# Variants of a nanobody against a bacterial DUF1508 protein

The starting design was a nanobody (VHH) modelled against a bacterial DUF1508 domain-containing protein. Its CDR3 lay across the target's strands, with CDR1, CDR2 and some framework residues adding contacts around it. All structures and binding outcomes here were computer predictions, not measurements.

Target: MFEVFQSATDGKHYFRLKAENCETILTGQGYAQRRSCLRGIRSVKKNAVQAAQFDQMTSNDGRLYFVLRAANTQVIGRSQQYDSVDGIKVGIESVMQNAPQSDVKVVSEA

Starting nanobody: QVQLVETGGGLVQPGGSLRLSCAASGFTFSHYDMGWARQVPGKGLEWVSYIYSSGSTNYQSSVKGRFTISRDNAKSTVYLQMNSLKPEDTAVYYCARLLQVLSGGGYKFIGDYWGQGTQVTVSS

Numbering is sequential along each chain, with no antibody scheme applied. In CDR3, Leu99, Val101, Leu102 and Ile110 supplied nonpolar packing, while Arg97 and Gln100 made hydrogen bonds. In CDR1, Thr28 and Tyr32 hydrogen-bonded to target Glu23, and Asp33 formed a salt bridge with target Arg63. Framework residues Leu45, Trp47 and Trp114 rested against the target loop carrying Ala8 and Thr9.

Each candidate was made from, and compared with, the best design so far, called the reference. All mutations were in the nanobody.

## The two sides of CDR3

Candidate 1, Arg97→Ser, was predicted to bind far worse than the start. Arg97, at the base of CDR3, had hydrogen-bonded to target Thr24. Serine was probably too short to span that gap, although the variant could not be placed reliably enough to check.

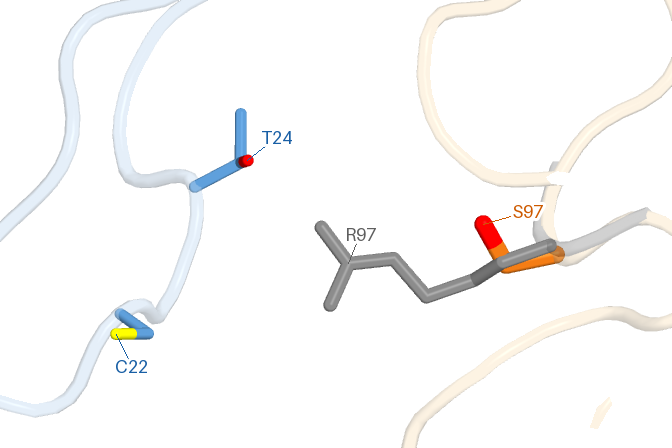
Arg97→Ser laid onto the reference pose near target Cys22 and Thr24, with the old side chain gray, the new one orange and target residues blue. Here and below, any dashes link polar atoms that lie close in one sampled model; the description keeps to bonds found in a majority of the models.

Candidate 2, Ile110→Val, was predicted to bind better and became the reference. Valine kept the packing against target Phe5 and Tyr14 and also touched Ser7. Elsewhere, Leu99 gained contact with target Arg16 and Val101 with target Thr27, while Lys108 lost its hydrogen bond to target Tyr14. Removing a methyl group may have let this version of the loop settle differently on the strands.

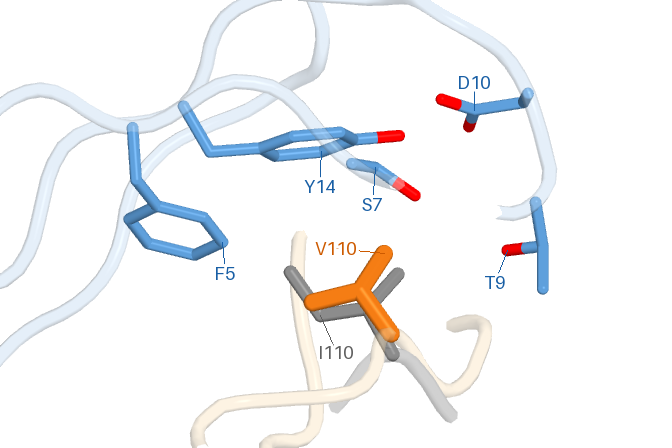
Ile110→Val beside target Phe5, Ser7 and Tyr14.

With Val101→Lys and Tyr107→Arg, candidate 3 had much lower predicted affinity. Val101 had rested against target Tyr14 and Thr27, and Tyr107 against target Arg78. No dependable pose emerged. Putting charge into a packing site, or a second arginine near Arg78, could each have been costly, but their effects were not separated.

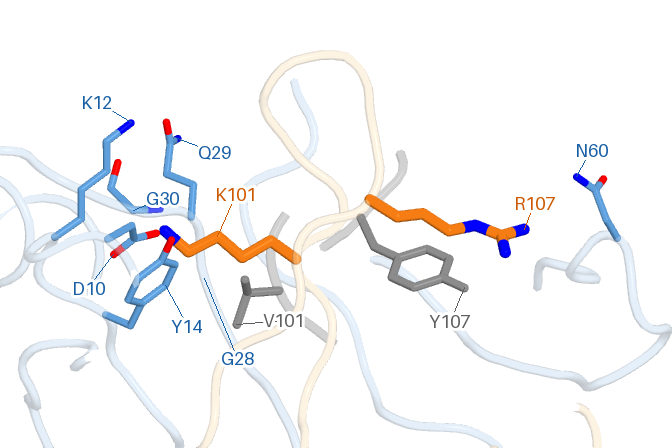
Val101→Lys and Tyr107→Arg overlaid on the reference pose, with target Asp10, Lys12, Tyr14 and Gln29.

Candidate 4 combined Asp33→His, Asp112→Met and Tyr113→Glu, and the modelled interface deteriorated sharply. Asp33 had no steady contact in this reference. Asp112, however, held target Arg16 through a salt bridge and a backbone hydrogen bond, and Tyr113 leaned on the same arginine. The variant's placement was uncertain, but taking away both a countercharge and an aromatic neighbour of Arg16 was a plausible cause.

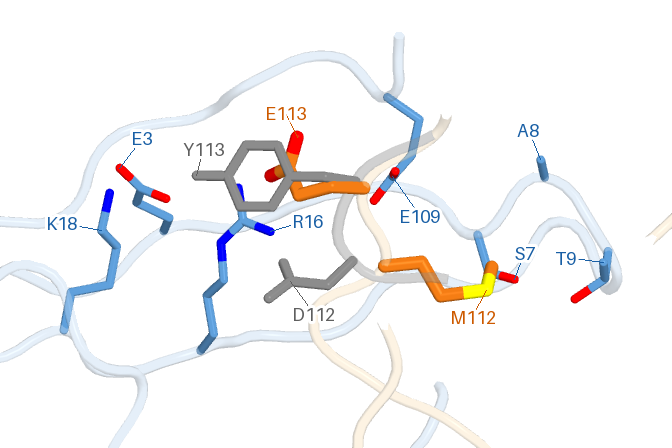
Asp112→Met and Tyr113→Glu on the reference pose, near target Glu3, Arg16 and Lys18.

## The centre of CDR3 and the neighbouring loops

Leu99→Ile and Leu102→Phe made up candidate 5, which was predicted to bind much more weakly. Both leucines had been deeply engaged. Leu99 lay among target Phe5, Arg16, Thr24, Thr27 and Gln80. Leu102 fitted against target Gly28, Gln29 and the stretch from Val75 to Arg78, with a main-chain hydrogen bond to Gly28. Both replacements were hydrophobic too, which suggested a problem of shape, though there was no trustworthy pose to confirm it.

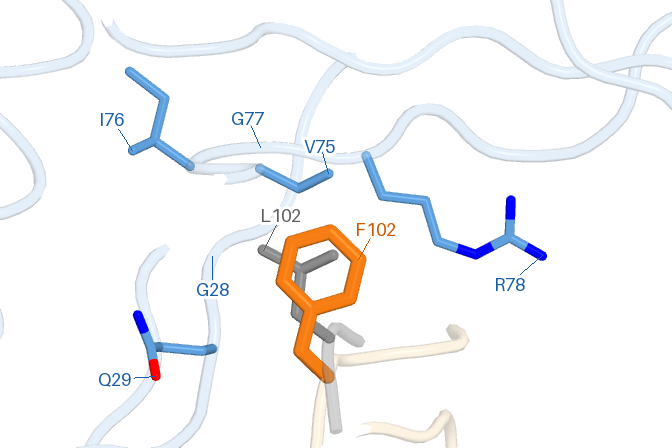
Leu102→Phe with target Gly28, Gln29 and Val75 through Arg78.

For candidate 6, carrying Ser54→Gln, Leu99→Val and Tyr113→Asp, predicted affinity was far lower. Ser54 had no consistent partner, whereas Leu99 and Tyr113 both touched target Arg16. Valine has less reach than leucine, and aspartate lacks tyrosine's flat ring, so packing may have suffered at both sites. The new contacts were unresolved, and no single mutation could be blamed.

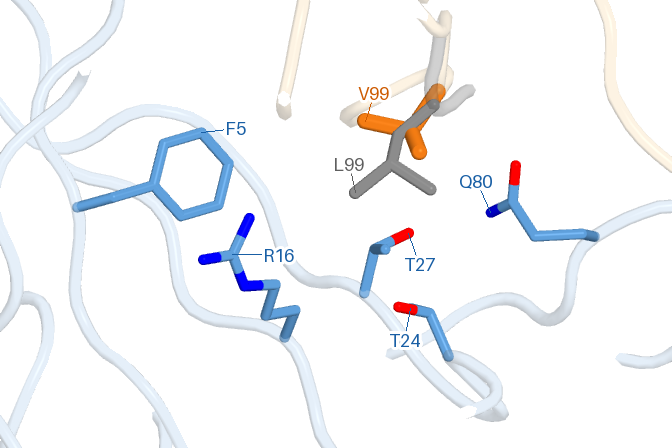
Leu99→Val laid onto the reference pose among target Phe5, Arg16, Thr24, Thr27 and Gln80.

Candidate 7 carried Ser54→Trp in CDR2 and was predicted to bind far worse. Lost contacts did not explain this, since the serine had no steady ones and the variant had no reliable pose. The bulky indole might have crowded the area where neighbouring Ser53 hydrogen-bonded to target Arg63.

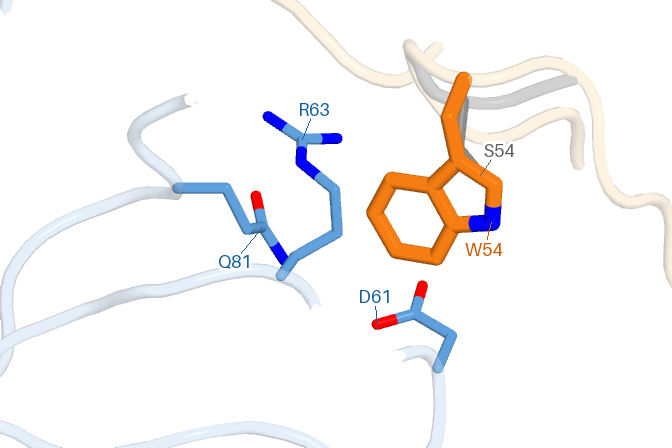
Ser54→Trp overlaid on the reference pose near target Asp61, Arg63 and Gln81.

With Leu102→Phe alone, in candidate 8, the modelled interface deteriorated greatly. Phenylalanine still touched target Gln29 and Val75, but lost the packing against Gly28, Ile76, Gly77 and Arg78, along with the main-chain bond to Gly28. The ring appeared too large to sit where leucine had. This mutation could therefore have accounted for the outcome of candidate 5, leaving the effect of Leu99→Ile unknown.

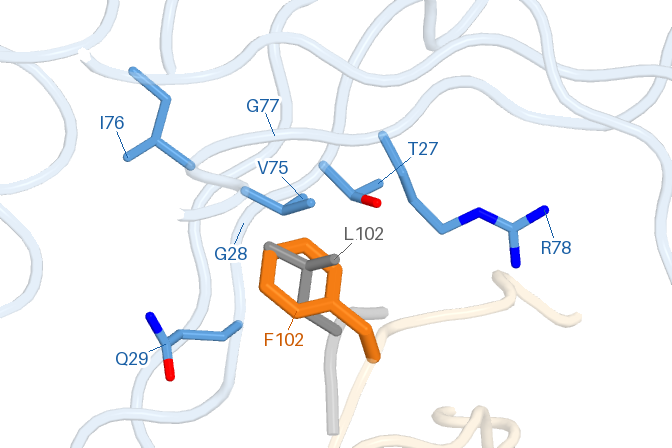
Leu102→Phe beside target Thr27 through Gln29 and Val75 through Arg78.

Candidate 9, with Ser53→Glu, Val101→Leu and Tyr113→Gln, was predicted to bind much more weakly. The mutations altered a hydrogen-bond partner of target Arg63, the residue lying on target Tyr14 and Thr27, and the ring against target Arg16. Glutamate near Arg63 looked attractive on charge alone, but the complex was too uncertain to show any pairing. Extra bulk at 101 or the missing ring at 113 may have outweighed any benefit.

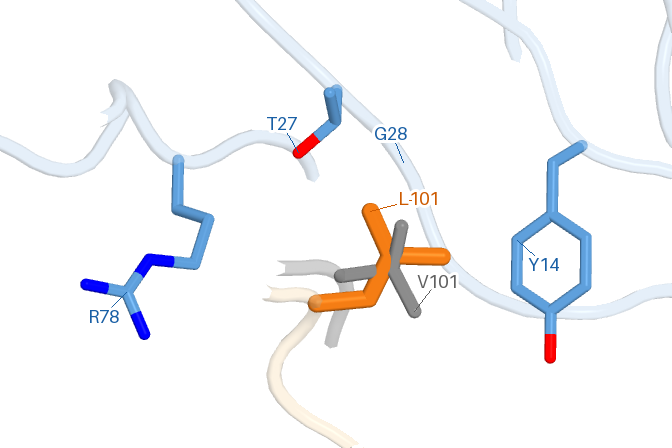
Val101→Leu on the reference pose, with target Tyr14, Thr27, Gly28 and Arg78.

Leu102→Ile gave candidate 10 a far lower predicted affinity. Isoleucine has the same volume as leucine but branches next to the backbone. That branch may have prevented a close approach to target Gly28 and Gly77, where the target surface consisted of main chain. Without a convincing pose, this remained an inference.

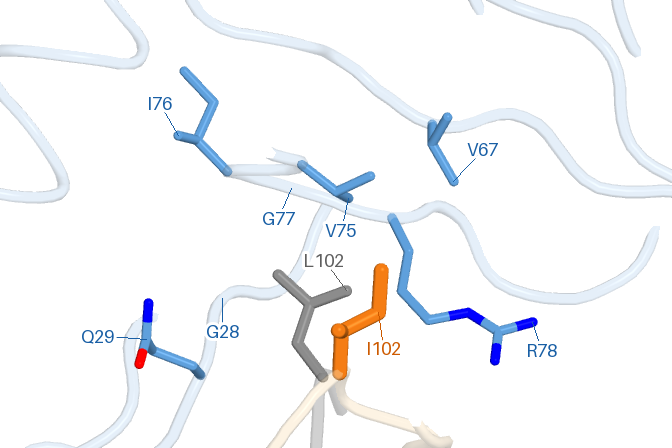
Leu102→Ile laid onto the reference pose near target Gly28, Gln29, Val67 and Val75 through Arg78.

Candidate 11 brought together Val101→Tyr, Leu102→Met and Asp112→Tyr, and was predicted to bind far worse. It placed a large ring where valine had met target Tyr14, reshaped the side chain facing target Val75, and removed the charge paired with target Arg16. Any of these could have mattered, and the replacements' contacts could not be established.

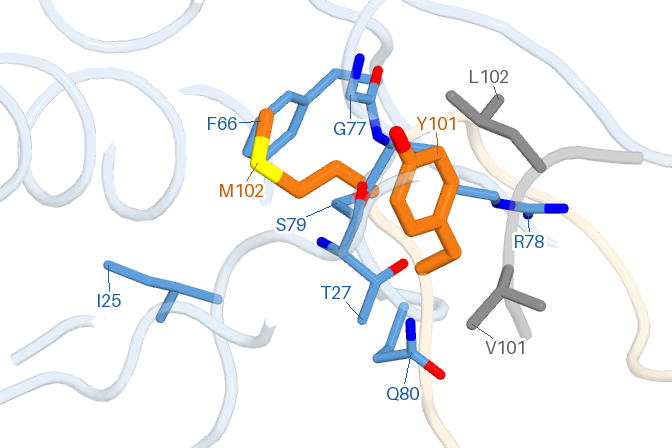
Leu102→Met and Val101→Tyr overlaid on the reference pose, with target Thr27, Phe66 and Gly77 through Gln80.

In candidate 12, with Thr28→Arg, Leu99→Ser and Gln100→Thr, the modelled interface deteriorated severely. Thr28 had only grazed target Glu23. Gln100 was much more involved, hydrogen-bonding through its backbone to target Thr27 and Gln80 and through its side chain to Arg78 and Gln81. Threonine probably could not reach as far, and serine offered little to replace the broad packing of Leu99. The variant had no well-defined placement.

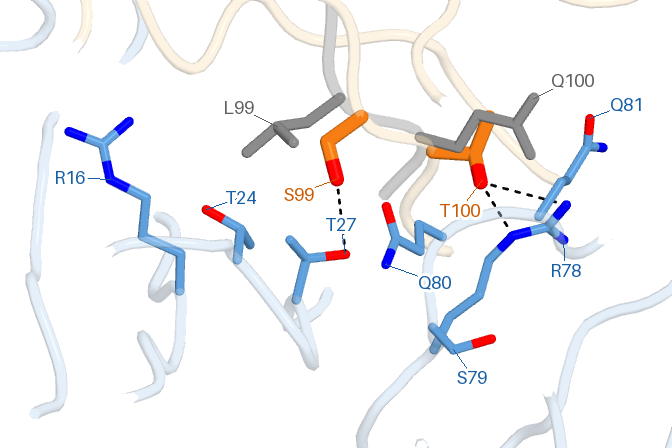
Gln100→Thr and Leu99→Ser with target Arg16, Thr24, Thr27 and Arg78 through Gln81.

Asp33→Ser, Gln100→Tyr and Leu102→Arg left candidate 13 with much lower predicted affinity. Its binding geometry was unresolved. Because Asp33 had no steady partner in the reference, the CDR3 mutations were the likelier causes. Tyrosine removed the glutamine amide, and arginine brought a long, positive side chain into a snug site beside target Arg78.

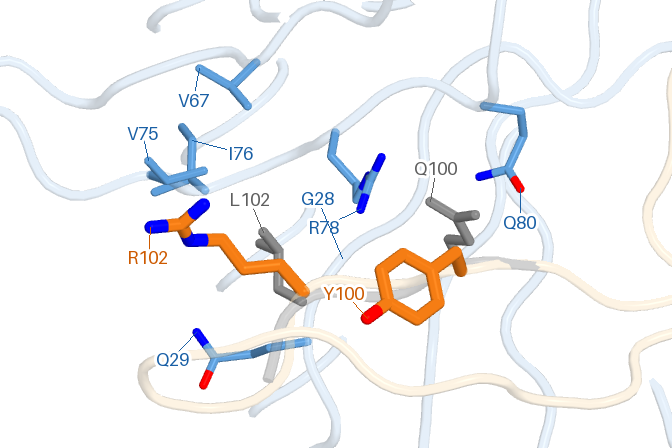
Leu102→Arg and Gln100→Tyr on the reference pose, near target Gly28, Val75, Arg78 and Gln80.

Candidate 14, with Leu102→Pro and Asp112→Glu, was predicted to bind more tightly and became the reference, still carrying Val110. Proline kept contact with target Gly28, Gln29, Val75 and Arg78, though not Ile76 or Gly77. The main-chain hydrogen bond to Gly28 disappeared, so it was apparently dispensable. Glu112 retained the packing and salt bridge with target Arg16, lost the backbone bond to it, and gained a hydrogen bond to target Thr24.

The compact proline ring may have stiffened the loop while still fitting the site, and glutamate's extra methylene may have supplied useful reach. Neither mutation was tested alone, so the gain belonged to the pair.

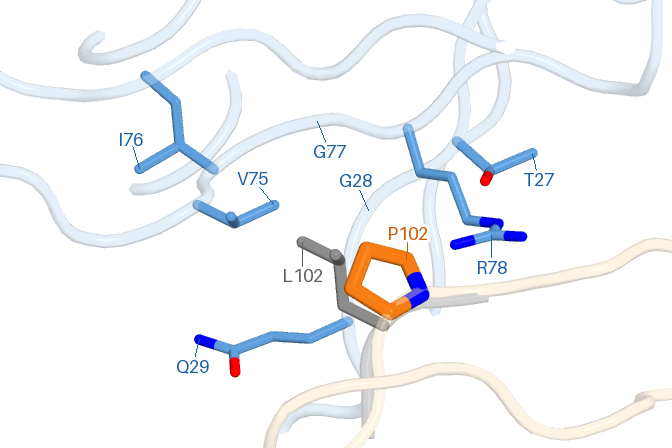
Leu102→Pro beside target Thr27 through Gln29 and Val75 through Arg78.

## CDR2 and the return of CDR3

Candidate 15 paired Ser53→Thr with Lys108→Glu, and predicted affinity was about the same, so neither mutation was kept. Thr53 preserved the hydrogen bond to target Arg63. Glu108 replaced a salt bridge to target Asp10 with a close approach of like charges, but also hydrogen-bonded to target Tyr14. Either the salt bridge contributed little, or gains and losses cancelled.

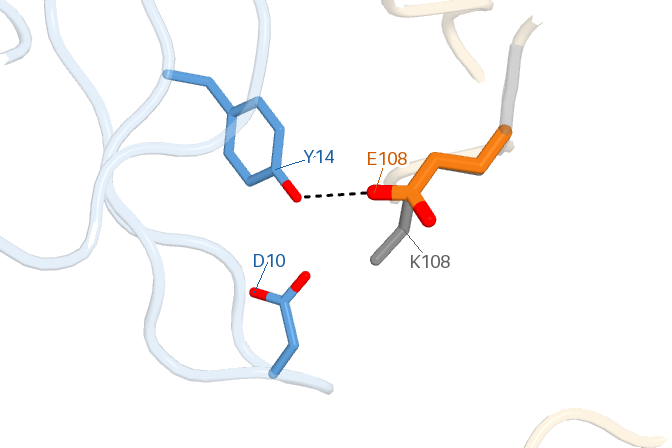
Lys108→Glu near target Asp10 and Tyr14.

With Ser53→Thr, Phe109→Leu and Val110→Ile, the modelled interface of candidate 16 improved, and all three mutations were carried forward. Thr53 hydrogen-bonded to target Gln81 as well as Arg63. Position 109 had no steady contact before or after, and Ile110 lay against target Phe5 and Tyr14 just as valine had. Elsewhere, Thr28 gained a backbone hydrogen bond to target Glu23 and Tyr113 a hydrogen bond to target Lys18, while Leu99 lost contact with target Phe5.

The added polar contacts may have reflected a small shift in seating, which could not be assigned to one mutation. The return of isoleucine also left open whether valine's earlier advantage held in this altered loop.

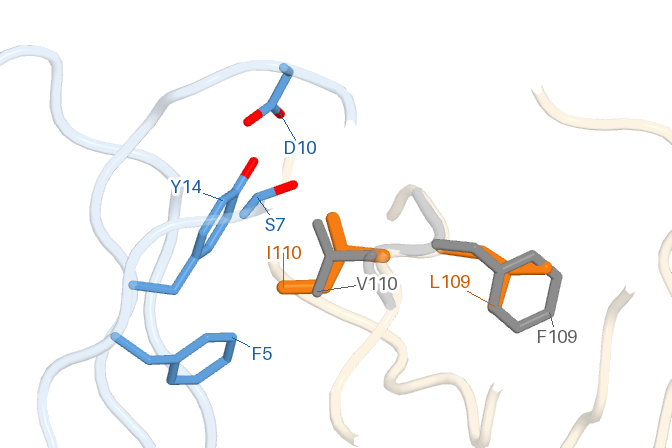
Val110→Ile and Phe109→Leu with target Phe5, Ser7, Asp10 and Tyr14.

## The interface as a whole

Candidate 16 was the best design overall and was predicted to bind far better than the start, with a confidently modelled interface. Its net mutations were Ser53→Thr, Leu102→Pro, Phe109→Leu and Asp112→Glu.

Final nanobody: QVQLVETGGGLVQPGGSLRLSCAASGFTFSHYDMGWARQVPGKGLEWVSYIYTSGSTNYQSSVKGRFTISRDNAKSTVYLQMNSLKPEDTAVYYCARLLQVPSGGGYKLIGEYWGQGTQVTVSS

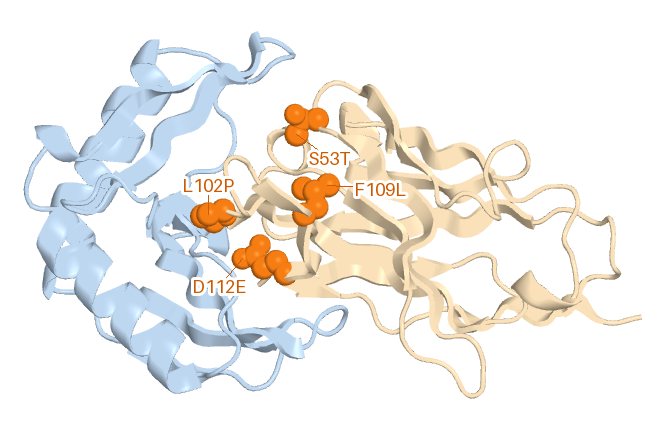
The final complex, with the target pale blue, the nanobody pale orange and side chains that differ from the start as orange spheres.

The predictions favored a binder whose CDR3 fitted the target's strands with modestly sized nonpolar side chains. That meant leucine at 99 over target Thr24, Thr27 and Gln80, valine at 101 against target Tyr14, and valine or isoleucine at 110 against target Phe5 and Tyr14. At 102, between target Gly28 and Val75, they favored leucine, or proline together with Glu112.

Around this core, the preferred designs used polar groups with enough reach: Arg97 to target Thr24, Gln100 to target Arg78, and an acid at 112 alongside Tyr113 to hold target Arg16. A small hydroxyl residue at 53 suited target Arg63, while Thr28 and Tyr32 engaged target Glu23. Positions 108 and 109 appeared more tolerant, at least in the combinations tried.

The clearest things to avoid, each predicted to weaken binding greatly on its own, were serine at 97, tryptophan at 54, and phenylalanine or isoleucine at 102. On the less direct evidence of combined mutations, the predictions also disfavored shrinking Leu99, replacing Gln100, enlarging Val101, and removing the acid at 112 or the aromatic ring at 113.